# Designing a minibinder for a RatA family toxin

The target is a type II toxin-antitoxin system RatA family toxin from a Rhodospirillaceae bacterium.

Target sequence: MPAHRLHRDLPYSPDQLFQLVADVERYPDFVPWWAAARVRRREGDRVYYTDQVIRMGPMTQRFTSRTEMEPSHKIHVSATEKPFDRLAIDWAFSPSAAGCAVDLSLEFLFKSATLARMLALVSGEAAHTLMKAFEHRAHSLFGTPQLGLDGIGHAH

Starting binder: DFLELLRRFAKLFKSKKEQLAGARELYRDMRERFDDQEREFERRIAAGEKNEEYGPYPNFEEALAETKRQRAEADLAFKQIFKEIENSSDDDD

Modelled complex:
Amino acid sequence: MPAHRLHRDLPYSPDQLFQLVADVERYPDFVPWWAAARVRRREGDRVYYTDQVIRMGPMTQRFTSRTEMEPSHKIHVSATEKPFDRLAIDWAFSPSAAGCAVDLSLEFLFKSATLARMLALVSGEAAHTLMKAFEHRAHSLFGTPQLGLDGIGHAH
Amino acid sequence: DFLELLRRFAKLFKSKKEQLAGARELYRDMRERFDDQEREFERRIAAGEKNEEYGPYPNFEEALAETKRQRAEADLAFKQIFKEIENSSDDDD
Repeated sequence: MPAHRLHRDLPYSPDQLFQLVADVERYPDFVPWWAAARVRRREGDRVYYTDQVIRMGPMTQRFTSRTEMEPSHKIHVSATEKPFDRLAIDWAFSPSAAGCAVDLSLEFLFKSATLARMLALVSGEAAHTLMKAFEHRAHSLFGTPQLGLDGIGHAH
Repeated sequence: DFLELLRRFAKLFKSKKEQLAGARELYRDMRERFDDQEREFERRIAAGEKNEEYGPYPNFEEALAETKRQRAEADLAFKQIFKEIENSSDDDD
């Protein structure tokens, strides 16, 4: 299955968005299909390992991931335990005129052609859901309350 | 809803024969995933390990029980999708 790639241009700094994505233990608070996450080990300032539980259809899947970071620029997440032949999530944060260009790439690969076809039915939705959840969380944490048409607002 | 996902999956195939073959292969692969997960939790229980490293469950016995509940839900969904495919009118309408 090919990678799903999403792009957003958000009115926050690369550092703000990097810090939001790097804080994986908060994902259960705002990502609907993320049930649990705990950083179990750190290797210096740029690598950590996360035990997490995600909802995949009828199944709750537990796995350990390794996160490699380039502060304020890139986050690469890979699975250190199978059931995957490959799981890779790549975030890139680049300065832009609006604030920060965020690029997300989500890849996972199974040997089974039927699993790959089923996962292709949901992987795009999962990627979009993740990016939307991330956008809404950024708005809540960093956004100025919106003084919309009613004069009182809140960040999304 | 997993049953709805199975319906979408079956529609990737053109004929009843292909739909059944695809659904059977998917079922086999998913049962293997459940088998692997149950074996892992059983191993940790046998080793006396505490679930201080994983997820929302208070212990590996409860994690195993939840895996078995999820398997039963998946089995019911597959039973239903096999029935729907067998009863479909692929070329007969």

All structures and binding effects here are computed predictions, and none has been measured.

## The binder's first two helices

Trial 1. Are the binder mutations Phe2 to Leu and Gly22 to Tyr positive, negative or null for affinity?

Result: Predicted to be strongly negative. In the parent, the best design so far, Phe2 rests on target Pro58 and Gly22 grazes target Thr114. The variant cannot be placed reliably, so either the lost ring or the added bulk could be responsible.

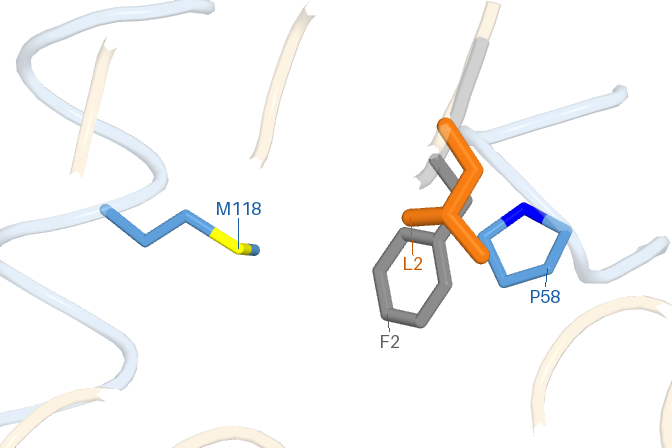
Phe2 to Leu near target Pro58 and Met118, with the old side chain gray, the new one orange and target residues blue. Throughout, dashed lines are the polar contacts of just the one model drawn; some don't hold up in repeat predictions, and the text doesn't count them.

Trial 2. How would a binder differing only by Phe34 to Val compare with the parent?

Result: Lower predicted affinity. Both side chains touch target Met59, but the smaller valine probably covers it less well. Nearby, binder Gln37 loses its hold on target Met59 and Thr60.

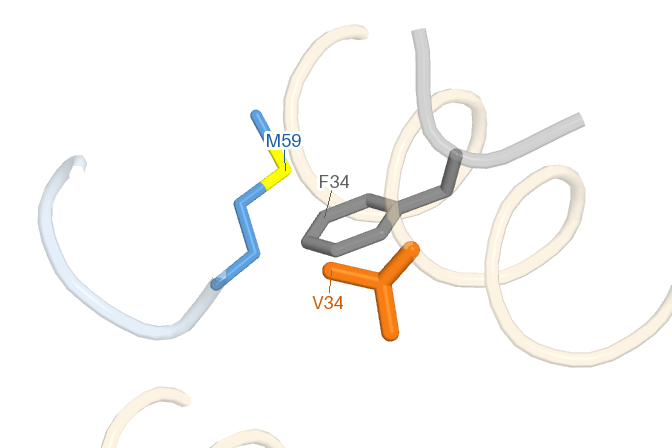
Phe34 to Val beside target Met59.

Trial 3. Does Phe9 to Asn send binding up, down or leave it flat?

Result: Flat, in the prediction. Phe9 lies against Thr114 and Met118 of the target's helix, while asparagine only brushes Arg117, Met118 and Leu121. The ring appears dispensable.

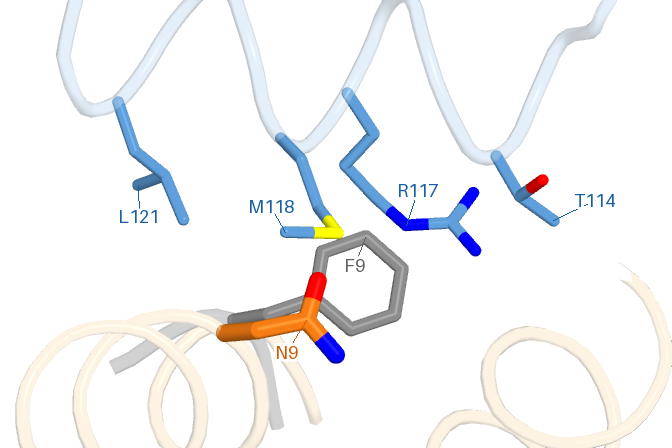
Phe9 to Asn facing target Thr114, Arg117, Met118 and Leu121.

Trial 4. How does Phe2 to Val with Leu12 to Trp fare against the parent?

Result: It is predicted to underperform badly. Leu12 normally nestles against target Arg117 and Leu121, its backbone hydrogen-bonded to Arg117. Tryptophan may crowd that spot, but Phe2 changes too, and no dependable pose emerges to separate the effects.

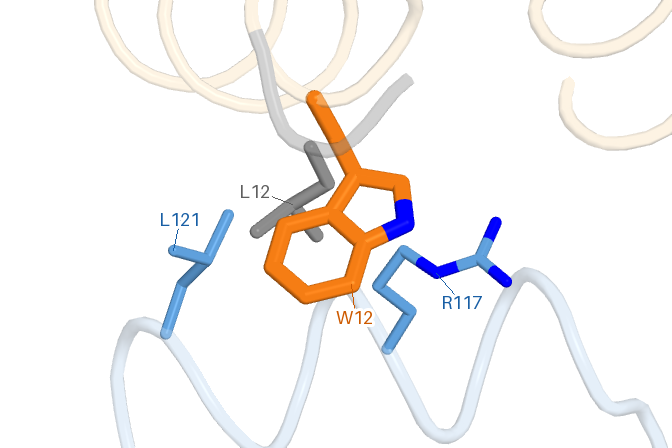
Leu12 to Trp beside target Arg117 and Leu121.

Trial 5. What do Glu25 to Thr and Asp29 to Phe do to the strength of the complex?

Result: They are predicted to strengthen it. Asp29 gives up hydrogen bonds to target Ser112 and Thr114, and phenylalanine settles against target Pro83 and Leu115. Thr25 keeps the contact with Thr114 and also reaches Leu115. Covering this nonpolar patch seems worth more than the lost bonds. Binder Gln37 and Glu52 also engage target Arg62. Both mutations enter the parent.

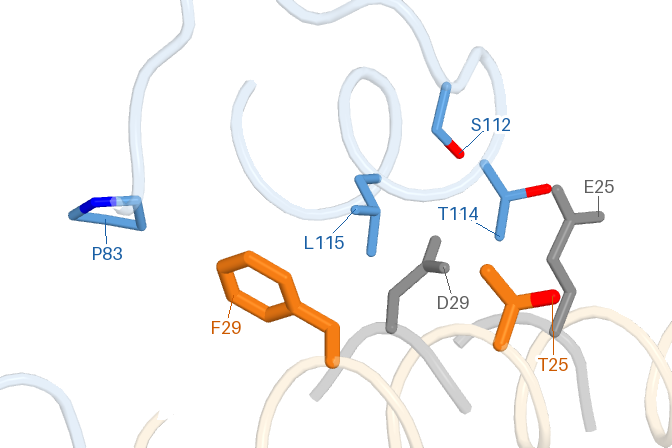
Asp29 to Phe and Glu25 to Thr near target Pro83, Ser112, Thr114 and Leu115.

## Around the target's Pro58 loop and adjoining strand

Trial 6. How would Gln70 to Glu change the interaction with the target?

Result: It is expected to weaken it. Gln70, on helix 3, hydrogen-bonds to both the backbone and side chain of target Thr60. Glutamate still touches target Pro58 and Met59 but keeps only the backbone bond. An amide, which can donate as well as accept, probably suits the site better.

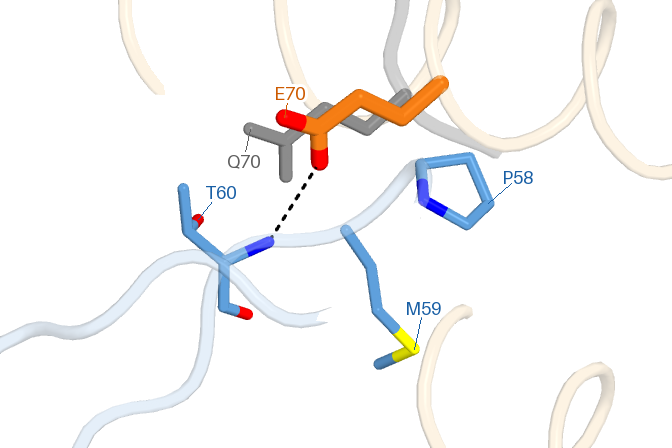
Gln70 to Glu beside target Pro58, Met59 and Thr60.

Trial 7. Would you rate Pro56 to Gly with Glu73 to Arg as positive, negative or null?

Result: Negative, most likely. Pro56 sits on target Ala35 and Val53, whereas glycine merely skims Ala36, and Arg73 largely loses the contact Glu73 makes with target Pro58. Several contacts with target Arg62 also vanish, perhaps because glycine loosens the binder's loop.

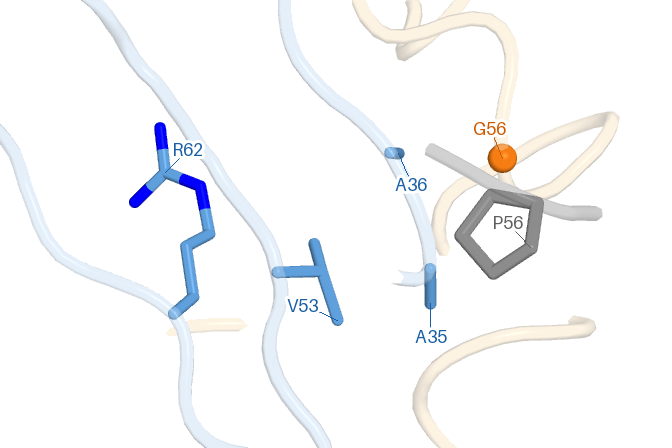
Pro56 to Gly near target Ala35, Ala36, Val53 and Arg62.

Trial 8. With Phe2 to Met as the only difference, how does affinity compare?

Result: Far lower, as modelled. Methionine still touches target Pro58, yet binder Gln37 and Glu52 lose polar contacts along the target's strand. Aromatic rings stack well on proline, and this one may steady the whole pose.

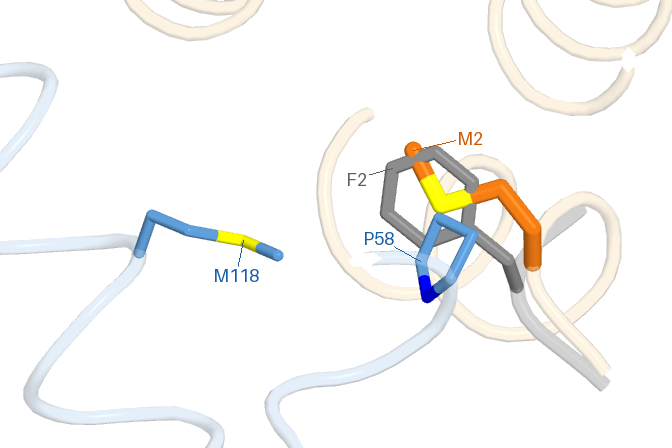
Phe2 to Met near target Pro58 and Met118.

Trial 9. Up, down or flat: where do Arg33 to Gln and Gln37 to Asp take binding?

Result: Sharply down, by prediction. Arg33 leans on target Met59 and hydrogen-bonds to target Gln61, which the shorter glutamine hardly reaches. Asp37 trades hydrogen bonds with target Thr60 and Arg62 for a salt bridge to Arg62, while binder Glu52 loses its own. The new charge pair may simply displace the old.

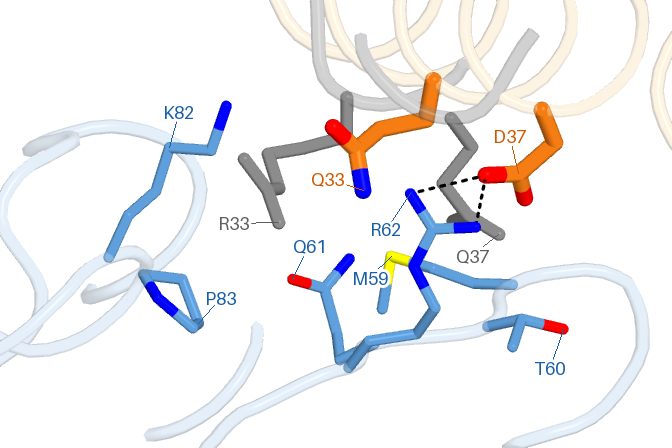
Arg33 to Gln and Gln37 to Asp near target Met59 through Arg62, Lys82 and Pro83.

Trial 10. How does Gln19 to Arg with Arg33 to Phe measure up to the parent?

Result: It probably underperforms. Position 19 has no lasting target contact in either form. Phe33 keeps target Met59 covered and removes a positive charge near target Lys82, but cannot hydrogen-bond to target Gln61. Binder Gln37 loses its bonds too, suggesting that packing alone is insufficient here.

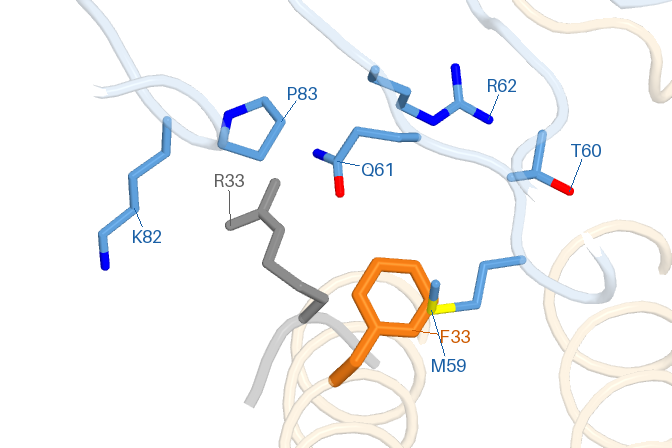
Arg33 to Phe near target Met59 through Arg62, Lys82 and Pro83.

Trial 11. What do Glu52 to Lys and Ala74 to Arg do to the complex?

Result: They are predicted to weaken it greatly, leaving no trustworthy pose. Lysine puts a like charge where Glu52 pairs with target Arg62, and arginine adds bulk where Ala74 meets target Pro58. Either could be disruptive.

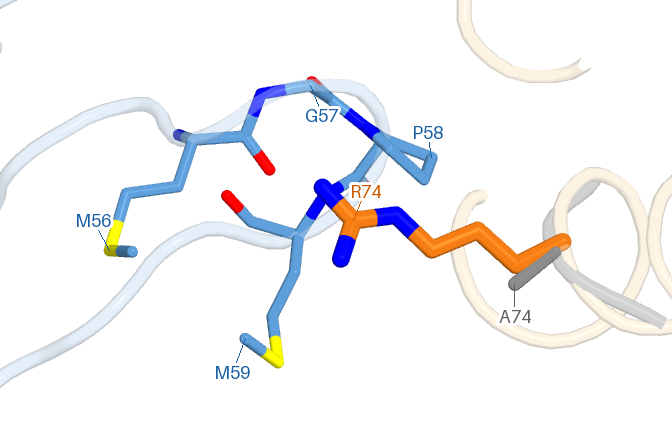
Ala74 to Arg, overlaid on the parent's pose, near target Met56, Gly57, Pro58 and Met59.

## The target's helix and the neighbouring strand

Trial 12. How would Phe9 to Met and Phe29 to Asp change the interaction?

Result: They would weaken it, the prediction says. Met9 keeps the contact with target Met118 and adds Leu121. Asp29 bonds to target Ser112 but leaves Pro83 and Leu115, undoing part of trial 5. That uncovered patch is a plausible cause.

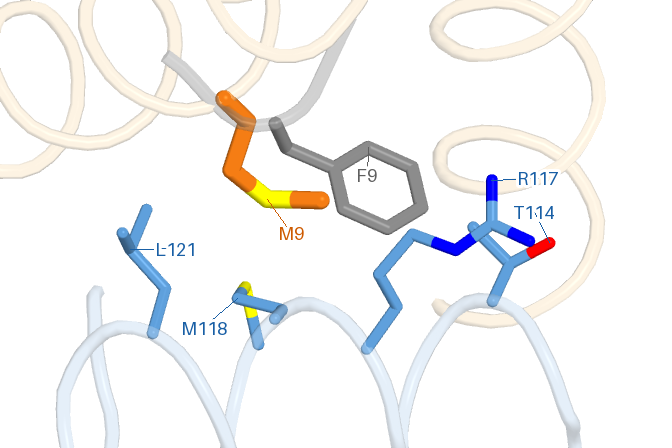
Phe9 to Met facing target Thr114, Arg117, Met118 and Leu121.

Trial 13. Is Gln37 to Tyr with Glu40 to Asp positive, negative or null for affinity?

Result: Positive, most likely. Gln37 hydrogen-bonds to the target's Thr60 backbone and to Arg62. Tyrosine instead lies along target Gln61 and Arg62, bonding to Gln61 and the Arg62 backbone, so it combines packing with polar contact. Position 40 stays off the target, making tyrosine the likelier contributor, though it is not tested alone. Both mutations carry forward.

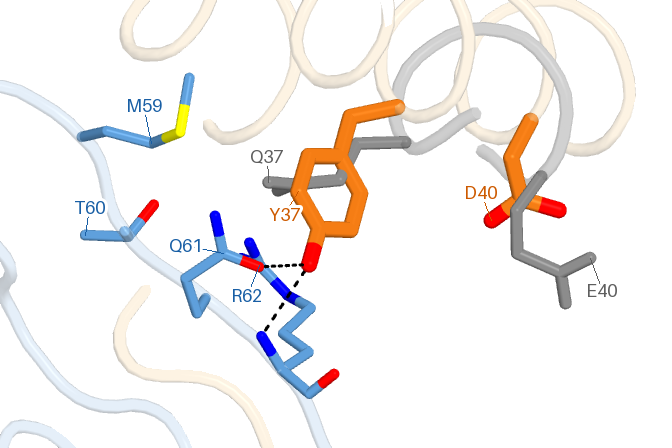
Gln37 to Tyr and Glu40 to Asp near target Met59, Thr60, Gln61 and Arg62.

Trial 14. How would a version with Leu5 to Tyr and Leu26 to Trp compare?

Result: Lower computed affinity. Tyr5 keeps target Leu121 and Val122 but trades Met118 for Glu125, while Trp26 keeps Met118 and adds Val122. The contacts do not explain the decline, though large rings may fit awkwardly here.

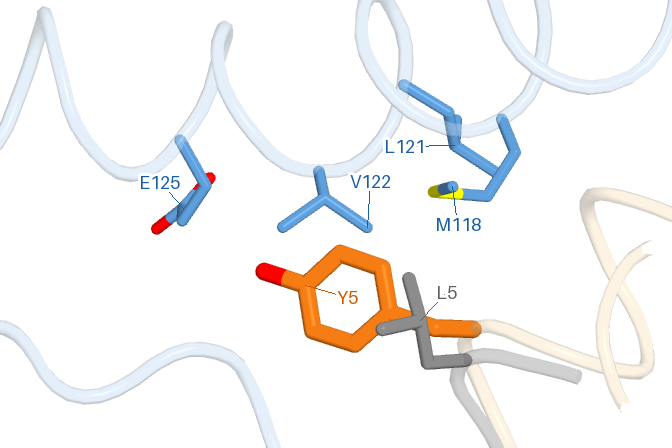
Leu5 to Tyr near target Met118, Leu121, Val122 and Glu125.

Trial 15. Does Phe9 to Met alone move binding up, down or not at all?

Result: Up, in the model. Where phenylalanine touches target Met118, methionine also reaches Leu119 and Leu121. Binder Leu12 and Phe13 close in on Met118, although Leu5 loses contact with that helix. A flexible nonpolar chain seems to fit better than a ring. This points to Asp29 as the liability in trial 12, albeit in a different parent. Met9 is kept.

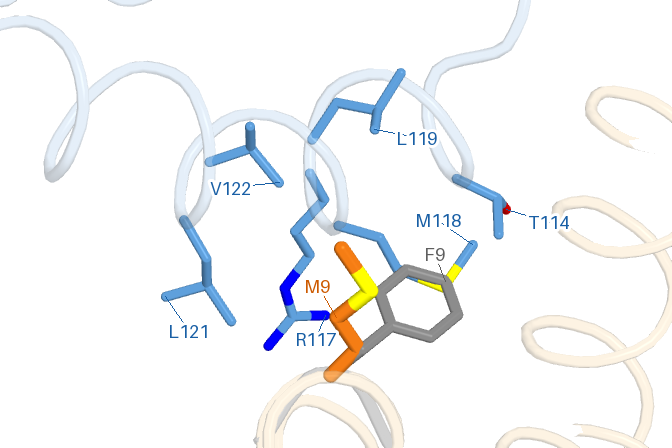
Phe9 to Met facing target Thr114, Arg117, Met118, Leu119, Leu121 and Val122.

## The target's strands around Arg62

Trial 16. How does Arg33 to Lys with Phe41 to Trp perform against the parent?

Result: It probably underperforms. Lysine retains target Met59 and the Gln61 hydrogen bond, but swaps packing on target Lys82 and Pro83 for a bond to the Lys82 backbone. Trp41, like Phe41, rests on target Arg62, yet binder Glu52 loses its salt bridge there, possibly crowded out by the larger ring.

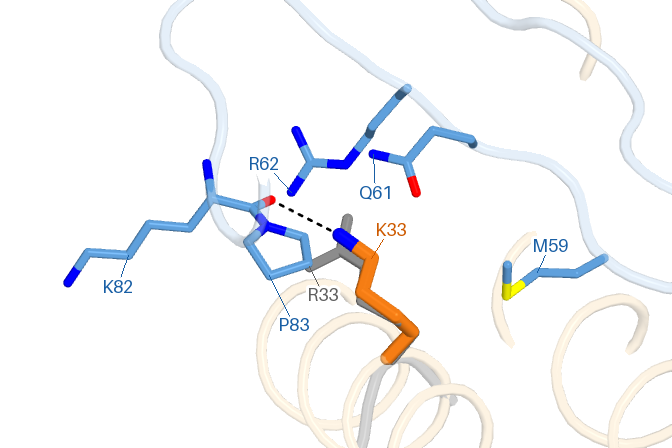
Arg33 to Lys near target Met59, Gln61, Arg62, Lys82 and Pro83.

Trial 17. What do Tyr54 to His and Gln70 to Leu do to the strength of the complex?

Result: A large predicted weakening. Tyr54 spans target Arg38, Asp51, Gln52 and Val53, while histidine holds only Arg38. Leu70 still touches target Pro58 but loses Met59 and the hydrogen bonds to the Pro58 and Thr60 backbone. Both losses may matter.

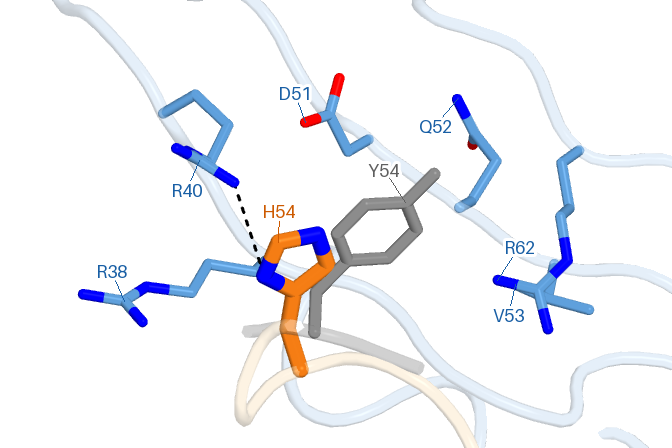
Tyr54 to His near target Arg38, Arg40, Asp51, Gln52, Val53 and Arg62.

Trial 18. How would Tyr54 to Phe change the interaction?

Result: It likely wouldn't change it. Phenylalanine covers the same target residues plus Ala36, suggesting that the ring matters more than the hydroxyl. The parent keeps Tyr54.

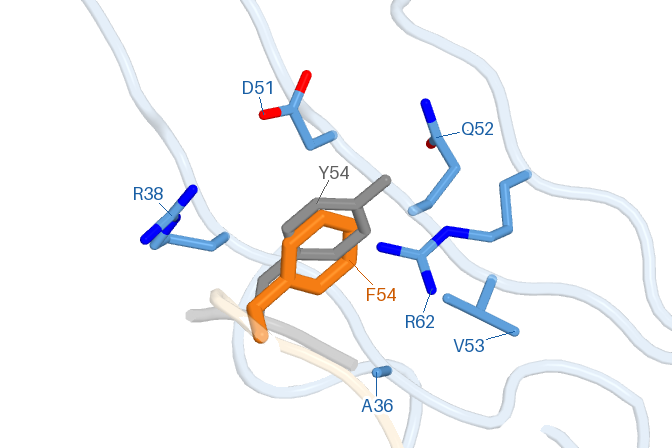
Tyr54 to Phe near target Ala36, Arg38, Asp51, Gln52, Val53 and Arg62.

## What this target wants

The best design comes from trial 15 and carries Met9, Thr25, Phe29, Tyr37 and Asp40. It has a confidently modelled interface and is predicted to bind far better than the start.

Final binder: DFLELLRRMAKLFKSKKEQLAGARTLYRFMRERFDDYERDFERRIAAGEKNEEYGPYPNFEEALAETKRQRAEADLAFKQIFKEIENSSDDDD

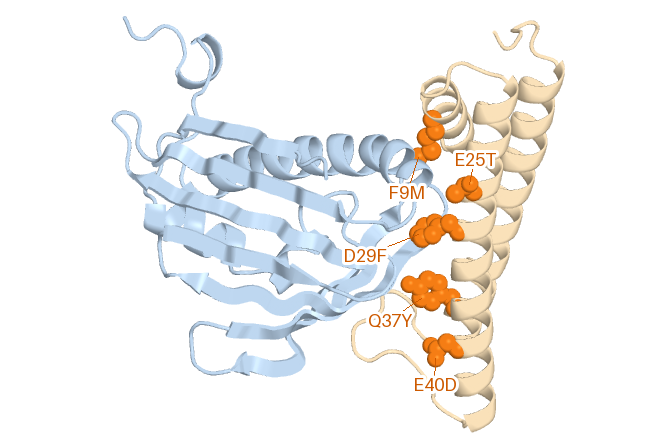
The final complex, with the target pale blue, the binder pale orange and side chains that differ from the start as orange spheres.

Against the target's helix, the predictions favor nonpolar binder side chains: methionine at 9, leucines at 12 and 26, and phenylalanine at 29 covering target Pro83 and Leu115. Around target Pro58 and Met59, they favor Phe2 and Phe34, with Gln70 supplying an amide for backbone hydrogen bonds.

Along target Gln61 and Arg62, they favor binder Arg33 and Tyr37, which both pack and hydrogen-bond, and an acidic Glu52. The binder's loop does best with Pro56 and either tyrosine or phenylalanine at 54.

The clearest things to avoid are replacing Phe2, shrinking Phe34 and making Gln70 acidic. The predictions also disfavor extra bulk at binder positions 5, 12, 26, 41 and 74, and a positive charge at 52, though that evidence comes only from paired mutations.